# Side chains at the interface of a minibinder and PhnG

The surface covered by this 72-residue minibinder consisted of an exposed strand edge, a largely hydrophobic sheet face beside it, and a flanking helix, with several arginines around the rim. It belonged to PhnG, a subunit of alpha-D-ribose 1-methylphosphonate 5-triphosphate synthase from Gammaproteobacteria. All structures and binding outcomes here were computed, and none was measured in an experiment.

Target sequence: MHADTATRQHWMSVLAHSQPAELAARLNALNITADYEVIRAAETGLVQIQARMGGTGERFFAGDATLTRAAVRLTDGTLGYSWVQGRDKQHAERCALIDALMQQSRHFQNLSETLIAPLDADRMARIAARQAEVNASRVDFFTMVRGDNA

Starting binder sequence: DVDISAPEWEIRGEDPYIRAIKQPDGTAKVTLQIPNSKGEERTFEFKVKSIQELLDELPEYLAQYEVEALSQ

Modelled complex:
């Protein structure tokens, strides 16, 4: 099965945001046995962040972003890829395997329902919890300012 | 940890190639170069709301553009 680009970009976005413990727990519960070859061993890299003053100044080191990537190939030749934030190499390999499995028609629906959708829900819950925390701060500030004017 | 107070930013990566430059309005212009399945480099240019958003979501952007490159 060849998932269209937009569909694959969706599950890749979910995987990129997934937490290693949550993904591992859900994947292990599925008891999927898949034979695959690692074609790009999980590799952690740094993206250097540089800044400069006024567009004409010399660059100076401002920080790093840590990223891990992997790639695998299933026995039928299907390639899976991953990028994850951080240094968890096993997580990156798992995400690459899942990308490959999602491209196979025999796995697509089960993984979509039992892995991708729950991980997306976990992400949405984290975003909602963060937004509620931010909104509570904004409401307190907003209420104080309006109270002064009332 | 990034000091977002600097007047201009440039992010540089070499594998994949990434460059991001902060704009006066606070957004950032991003250039990515990612090879397709034939090994041919594909260049993507896009804007993000800020350098901080790019850094927070970098794996998502890389994954999404890698899928796009593979479709070409």
């Amino acid at each position: 099965m060849h998932a269209d680009t937009a569909t694959r970009q969706h599950w890749m976005s979910v995987l990129a945001h997934s937490q290693p413990a949550e993904l591992a727990a859900r994947l292990n519960a599925l008891n999927i046995t898949a034979d695959y070859e690692v074609i790009r061993a999980a590799e952690t890299g740094l993206v250097q962040i540089q800044a400069r003053m006024g567009g004409t100044g010399e660059r100076f080191f401002a920080g790093d972003a840590t990223l891990t990537r992997a790639a695998v190939r299933l026995t039928d030749g299907t390639l899976g890829y991953s990028w994850v934030q951080g240094r968890d190499k096993q997580h990156a390999e798992r995400c690459a395997l899942i990308d490959a499995l999602m491209q196979q028609s025999r796995h697509f629906q089960n993984l979509s329902e039992t892995l991708i959708a729950p991980l997306d829900a976990d992400r949405m819950a984290r975003i909602a919890a963060r937004q509620a925390e931010v909104n509570a701060s904004r409401v307190d500030f907003f209420t104080m300012v309006r109270g002064d004017n009332a | 940890d990034v000091d977002i107070s600097a007047p201009e930013w440039e992010i540089r990566g070499e594998d994949p190639y990434i460059r991001a430059i902060k704009q006066p309005d606070g957004t950032a212009k991003v250039t990515l170069q990612i090879p397709n399945s034939k090994g041919e480099e594909r260049t993507f240019e896009f804007k993000v709301k800020s350098i901080q958003e790019l850094l927070d979501e970098l794996p998502e952007y890389l994954a999404q553009y890698e899928v796009e490159a593979l479709s070409q």

In the starting model, the binder's first strand paired with the target's strand edge, through backbone hydrogen bonds from Glu8, Glu10 and Arg12 to target Arg52, Gln50 and Gln48, respectively. The binder's helix lay across target Leu67, Tyr81 and Trp83 on the sheet and reached the target helix bearing Gln9, Met12, Ser13 and His17. Each candidate was a single mutation of the running best, initially the starting design, and was compared with it.

1. The first candidate had serine in place of Glu60, a residue of the binder's helix that lay against target Ser13 and His17 and hydrogen-bonded to the histidine. Computed binding went up, and Ser60 was carried forward. The serine kept only the Ser13 contact, but the binder shifted: its Glu57 formed a salt bridge with target Arg123, its Pro59 met target His17, and its Ile11 left target Ile49. The smaller side chain may have let the helix settle more comfortably.

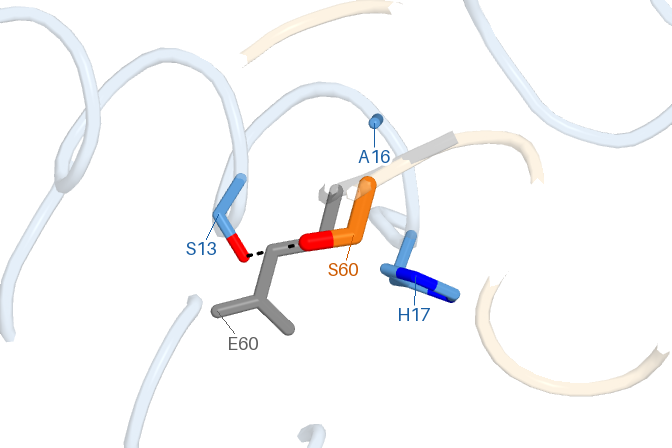
Serine (orange) in place of binder Glu60 (gray), with target Ser13, Ala16 and His17 in blue. Only one of the repeated predictions is pictured each time, with dashes for its possible hydrogen bonds; the discussion ignores those that don't recur across predictions.

2. Near the end of the binder's helix came lysine in place of Leu70, which had rested on target Tyr81. This candidate was predicted to bind more tightly and became the running best. Lysine still lay against Tyr81, and the binder moved so that its Glu66 pressed on target Trp83. The gain may have come from that repositioning more than from the charge itself.

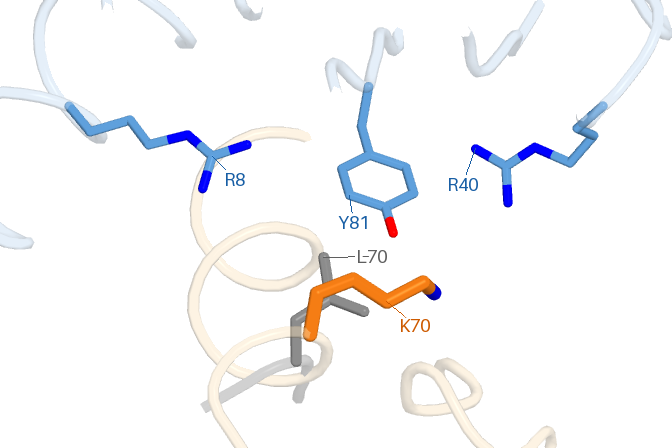
Lysine in place of binder Leu70, with target Arg8, Arg40 and Tyr81.

3. Next was lysine in place of Pro59, a binder helix residue nestled among target Ala16, His17, Leu67 and Gln85. The mutation was predicted to destabilize the complex greatly and was dropped. No reliable bound arrangement emerged, so the lysine's contacts were unknown. A long, charged side chain probably could not fit where the compact proline ring had sat between the target's helix and sheet.

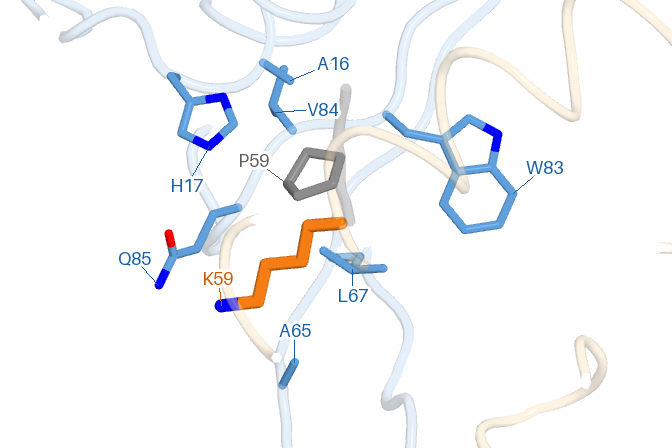
Lysine in place of binder Pro59, with target residues including Ala16, His17, Leu67 and Gln85.

4. This candidate carried isoleucine in place of Lys70, the binder residue lying on target Tyr81. Computed binding went down, so lysine stayed. Isoleucine touched the same tyrosine, and the contacts did not explain the difference.

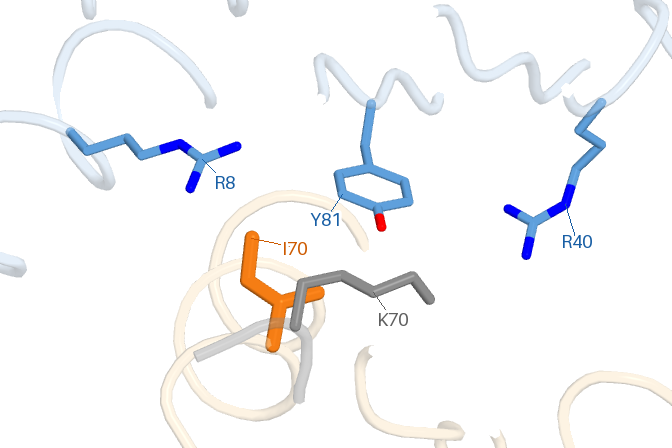
Isoleucine in place of binder Lys70, shown with target Arg8, Arg40 and Tyr81.

5. Glutamate in place of Lys70 reversed the binder's charge beside target Tyr81. The mutation was computed to be unfavorable and was not kept. Glutamate held on to Tyr81, but binder Gln64 lost its backbone hydrogen bond to target Gln9, and binder Val67 lost touch with that same residue. A looser hold on the target's helix may have contributed.

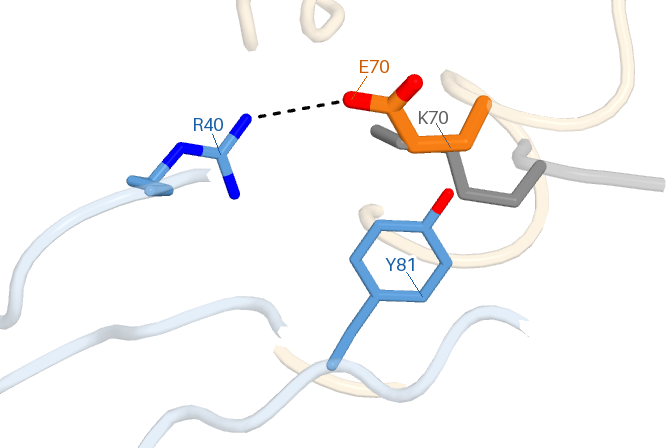
Glutamate in place of binder Lys70, beside target Arg40 and Tyr81.

6. The binder's second strand received phenylalanine in place of Pro16, which had touched target Trp83. The candidate was predicted to bind much more tightly and became the running best. Phenylalanine reached both Val47 and Trp83 of the target. The binder shifted, moving its Pro59 off target His17 and Leu67 and onto Trp83. The aromatic ring probably covered the hydrophobic sheet more fully, and phenylalanine generally suits a strand better than proline. That apparently outweighed the loss of the backbone hydrogen bond from binder Gln64 to target Gln9, and the approach of binder Glu14 to the similarly charged target Glu43.

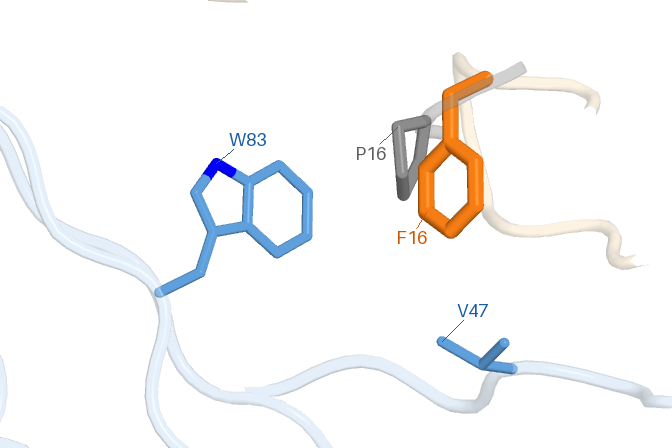
Phenylalanine in place of binder Pro16, with target Val47 and Trp83.

7. Arginine in place of Gln64 altered a binder helix residue that leaned on target Gln9. The mutation was predicted to be neutral, and the running best stood. Arginine kept the Gln9 contact. Elsewhere, binder Asp15 settled against target Arg69, binder Glu57 hydrogen-bonded to target His17, and binder Pro59 traded target Trp83 for Leu67. These rearrangements seemed to bring no net benefit.

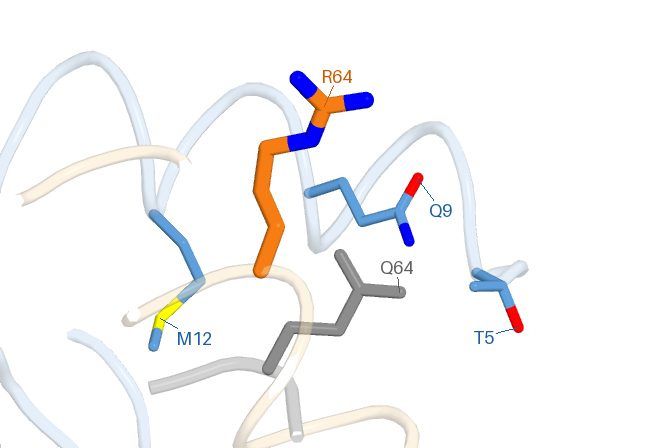
Arginine in place of binder Gln64, near target Thr5, Gln9 and Met12.

8. One turn farther along the binder's helix came alanine in place of Val67, which had contacted target Arg8 and Tyr81. This was predicted to stabilize the complex and was carried forward. Alanine retained only Tyr81, while binder Ala63 gained a contact with target Ser82. Trimming the side chain may have let the helix sit closer to the sheet, and alanine also favors a helical backbone more than valine does.

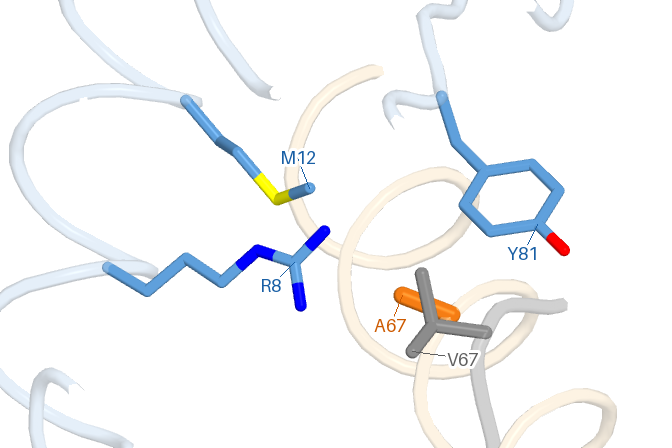
Alanine in place of binder Val67, with target Arg8, Met12 and Tyr81.

9. In the binder's first strand, the next candidate had isoleucine in place of Glu10, whose backbone paired with target Gln50. Computed binding was essentially unchanged, and glutamate was retained. Isoleucine made the same backbone hydrogen bond, suggesting that the main chain did the work at this position.

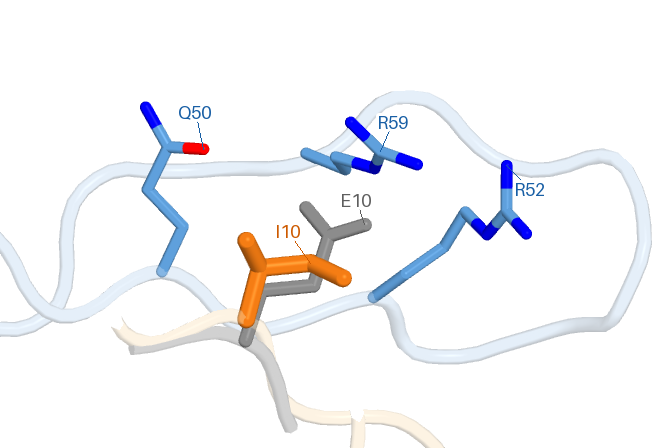
Isoleucine in place of binder Glu10, alongside target Gln50, Arg52 and Arg59.

10. Isoleucine in place of Gly13 added a side chain to a binder loop residue that had only grazed target Leu46. The mutation was predicted to be strongly deleterious, and glycine stayed. Isoleucine contacted target Leu46, Val47, Leu67 and Trp83, and binder Glu66 gained a salt bridge with target Arg69, but binder Phe16 lost target Val47. The new side chain may have competed with Phe16 for the same patch, or strained a loop that needed glycine's flexibility.

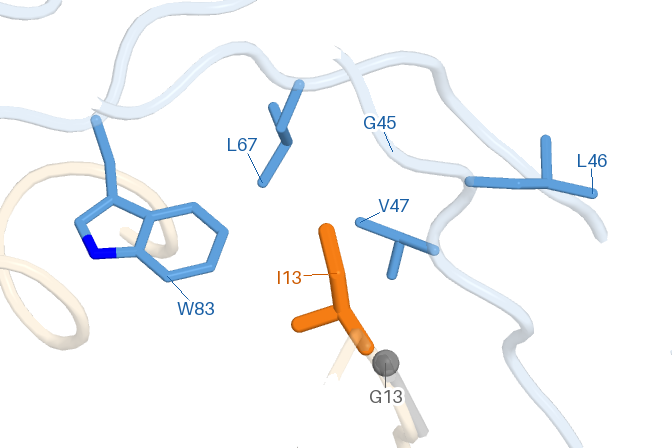
Isoleucine in place of binder Gly13, with target Gly45, Leu46, Val47, Leu67 and Trp83.

11. Asparagine in place of Glu10 put a shorter, uncharged polar residue at the binder position paired with target Gln50. The candidate was predicted to bind about as tightly as the running best and was set aside. The backbone hydrogen bond persisted, and the negative charge appeared dispensable.

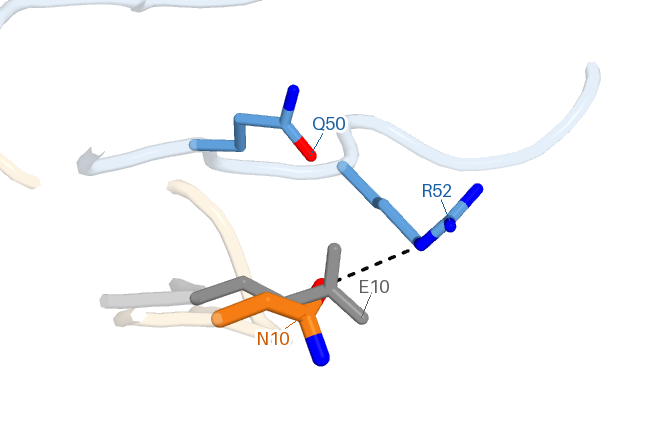
Asparagine in place of binder Glu10, next to target Gln50 and Arg52.

12. Another candidate had methionine in place of Lys70. By now this binder lysine lay on target Tyr81 and close to the positive charge of target Arg40. The mutation was predicted to be neutral and was not adopted. Methionine kept Tyr81 without the possible repulsion, while binder Ser60 lost contact with target Met12. Either both effects were small or they offset each other.

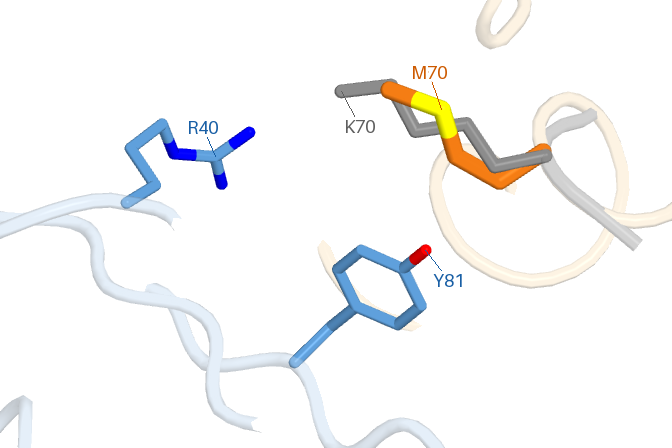
Methionine in place of binder Lys70, with target Arg40 and Tyr81.

13. Phenylalanine in place of Leu62 enlarged a binder helix residue that sat against target Trp83. Computed binding went down sharply, so leucine remained. The ring touched target Arg69 as well as Trp83, and binder Arg12 gained a hydrogen bond to target Gln50. Those added contacts did not account for the loss, though a rigid ring may have crowded a space that leucine already filled.

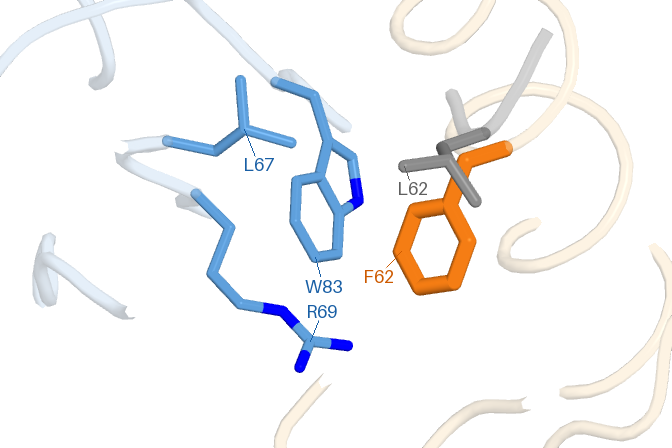
Phenylalanine in place of binder Leu62, among target Leu67, Arg69 and Trp83.

14. Aspartate in place of Lys70 put a short acidic side chain where the binder's lysine had touched target Tyr81 and approached target Arg40. Computed binding stayed about level, and the running best was unchanged. Aspartate both contacted Tyr81 and hydrogen-bonded to it. At the edge of an interface, such a bond may be worth little more than the bonds to water that it replaces.

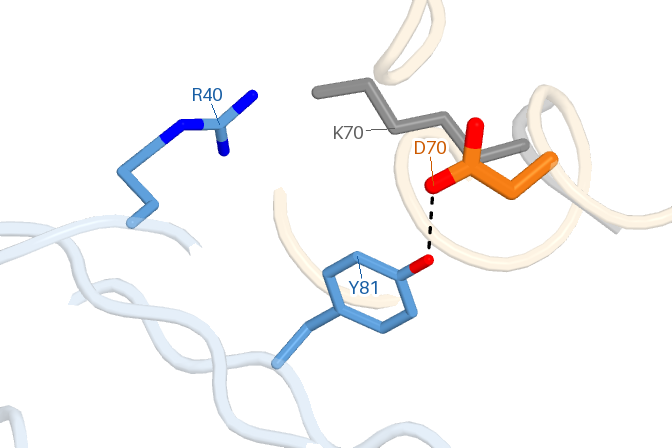
Aspartate in place of binder Lys70, near target Arg40 and Tyr81.

15. Glutamate in place of Arg12 reversed the charge of a binder strand residue whose backbone bonded to target Gln48. The mutation was computed to be neither favorable nor unfavorable, and arginine was kept. The pairing with Gln48 survived, so here too the backbone seemed to matter more than the side chain.

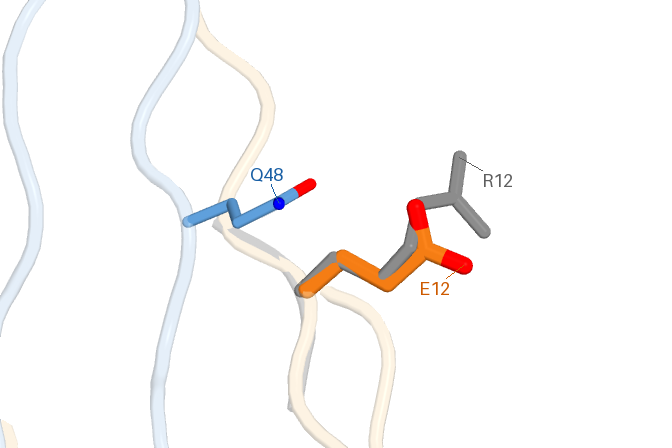
Glutamate in place of binder Arg12, with target Gln48.

16. Glycine in place of Lys70 removed the binder side chain that lay on target Tyr81 near target Arg40. This candidate was predicted to bind about as well as the running best, which stayed as it was. Glycine hardly reached the tyrosine, implying that side-chain contact from this position contributed little in a binder that already had Phe16 and Ala67.

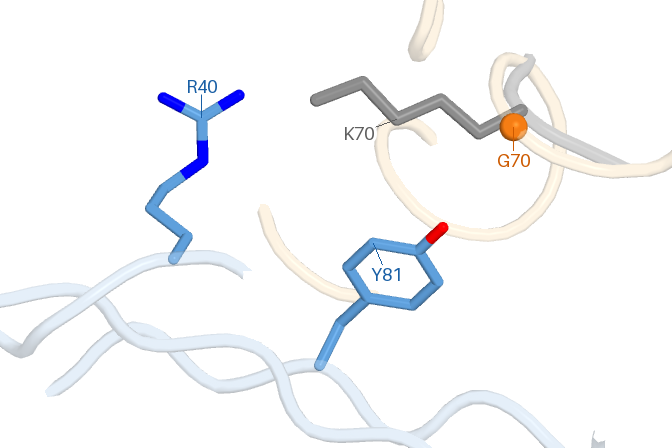
Glycine in place of binder Lys70, shown with target Arg40 and Tyr81.

17. Early in the binder's helix came leucine in place of Gln52, which had touched Phe141 in a target loop. The mutation was predicted to be neutral and was left out. Leucine made no lasting contact with the target, while binder Arg12 gained a hydrogen bond to target Gln50. The Phe141 contact was probably a minor one.

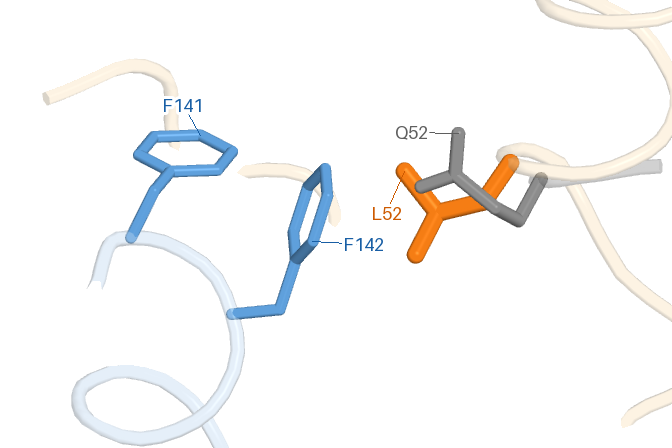
Leucine in place of binder Gln52, with target Phe141 and Phe142.

18. Aspartate in place of Glu10 shortened the acidic binder residue paired with target Gln50. Computed binding scarcely moved, and glutamate stayed. Aspartate preserved the backbone bond and added a salt bridge with target Arg59. The cost of drawing those charges away from water may have cancelled their attraction.

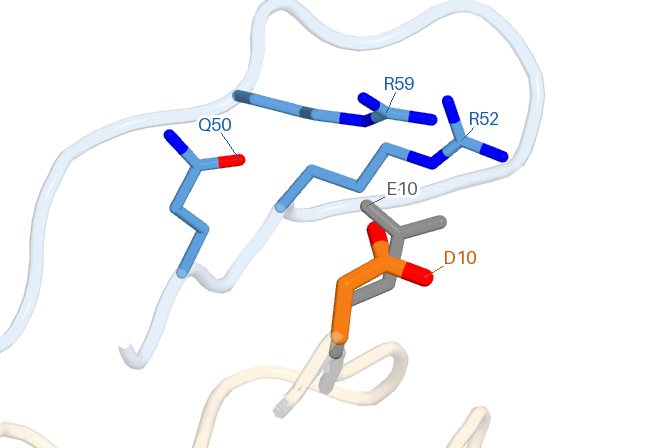
Aspartate in place of binder Glu10, with target Gln50, Arg52 and Arg59.

The best design overall was candidate 8, which combined phenylalanine in place of Pro16, serine in place of Glu60, alanine in place of Val67 and lysine in place of Leu70. It was predicted to bind much more tightly than the starting design, and its interface was modelled with confidence.

Final binder sequence: DVDISAPEWEIRGEDFYIRAIKQPDGTAKVTLQIPNSKGEERTFEFKVKSIQELLDELPSYLAQYEAEAKSQ

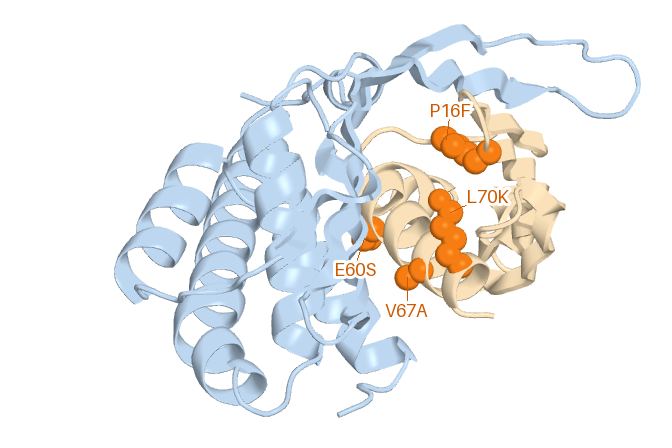
The whole final complex, with the target in pale blue, the binder in pale orange and the side chains that differ from the start as orange spheres.

Against this surface of PhnG, the predictions favored a binder that paired with the strand edge and covered the neighboring sheet with well-fitted hydrophobic side chains. Binder positions 8, 10 and 12 supplied the backbone pairing, and the latter two tolerated every replacement tried. Binder Trp9, Ile11 and Leu55 covered target Ile49, and binder Leu58 covered target Leu67. Binder Asp15, Glu57 and Glu66 formed salt bridges with target Arg69, Arg123 and Arg40, respectively. None of these packing or bridging residues was mutated, so their importance was inferred from the model alone.

The clearest predicted gain came from an aromatic ring at binder position 16, over target Val47 and Trp83. Along the binder's helix, the predictions favored small side chains, serine at 60 and alanine at 67. Position 70 appeared to depend on context: lysine outranked leucine, isoleucine and glutamate in earlier backgrounds, but methionine, aspartate and even glycine matched it in the final one.

The predictions also favored keeping the binder's Gly13, Pro59 and Leu62. The changes to avoid were a bulky branched residue at 13, a long charged one at 59 and an aromatic ring at 62, even though the first and last of these touched more of the target.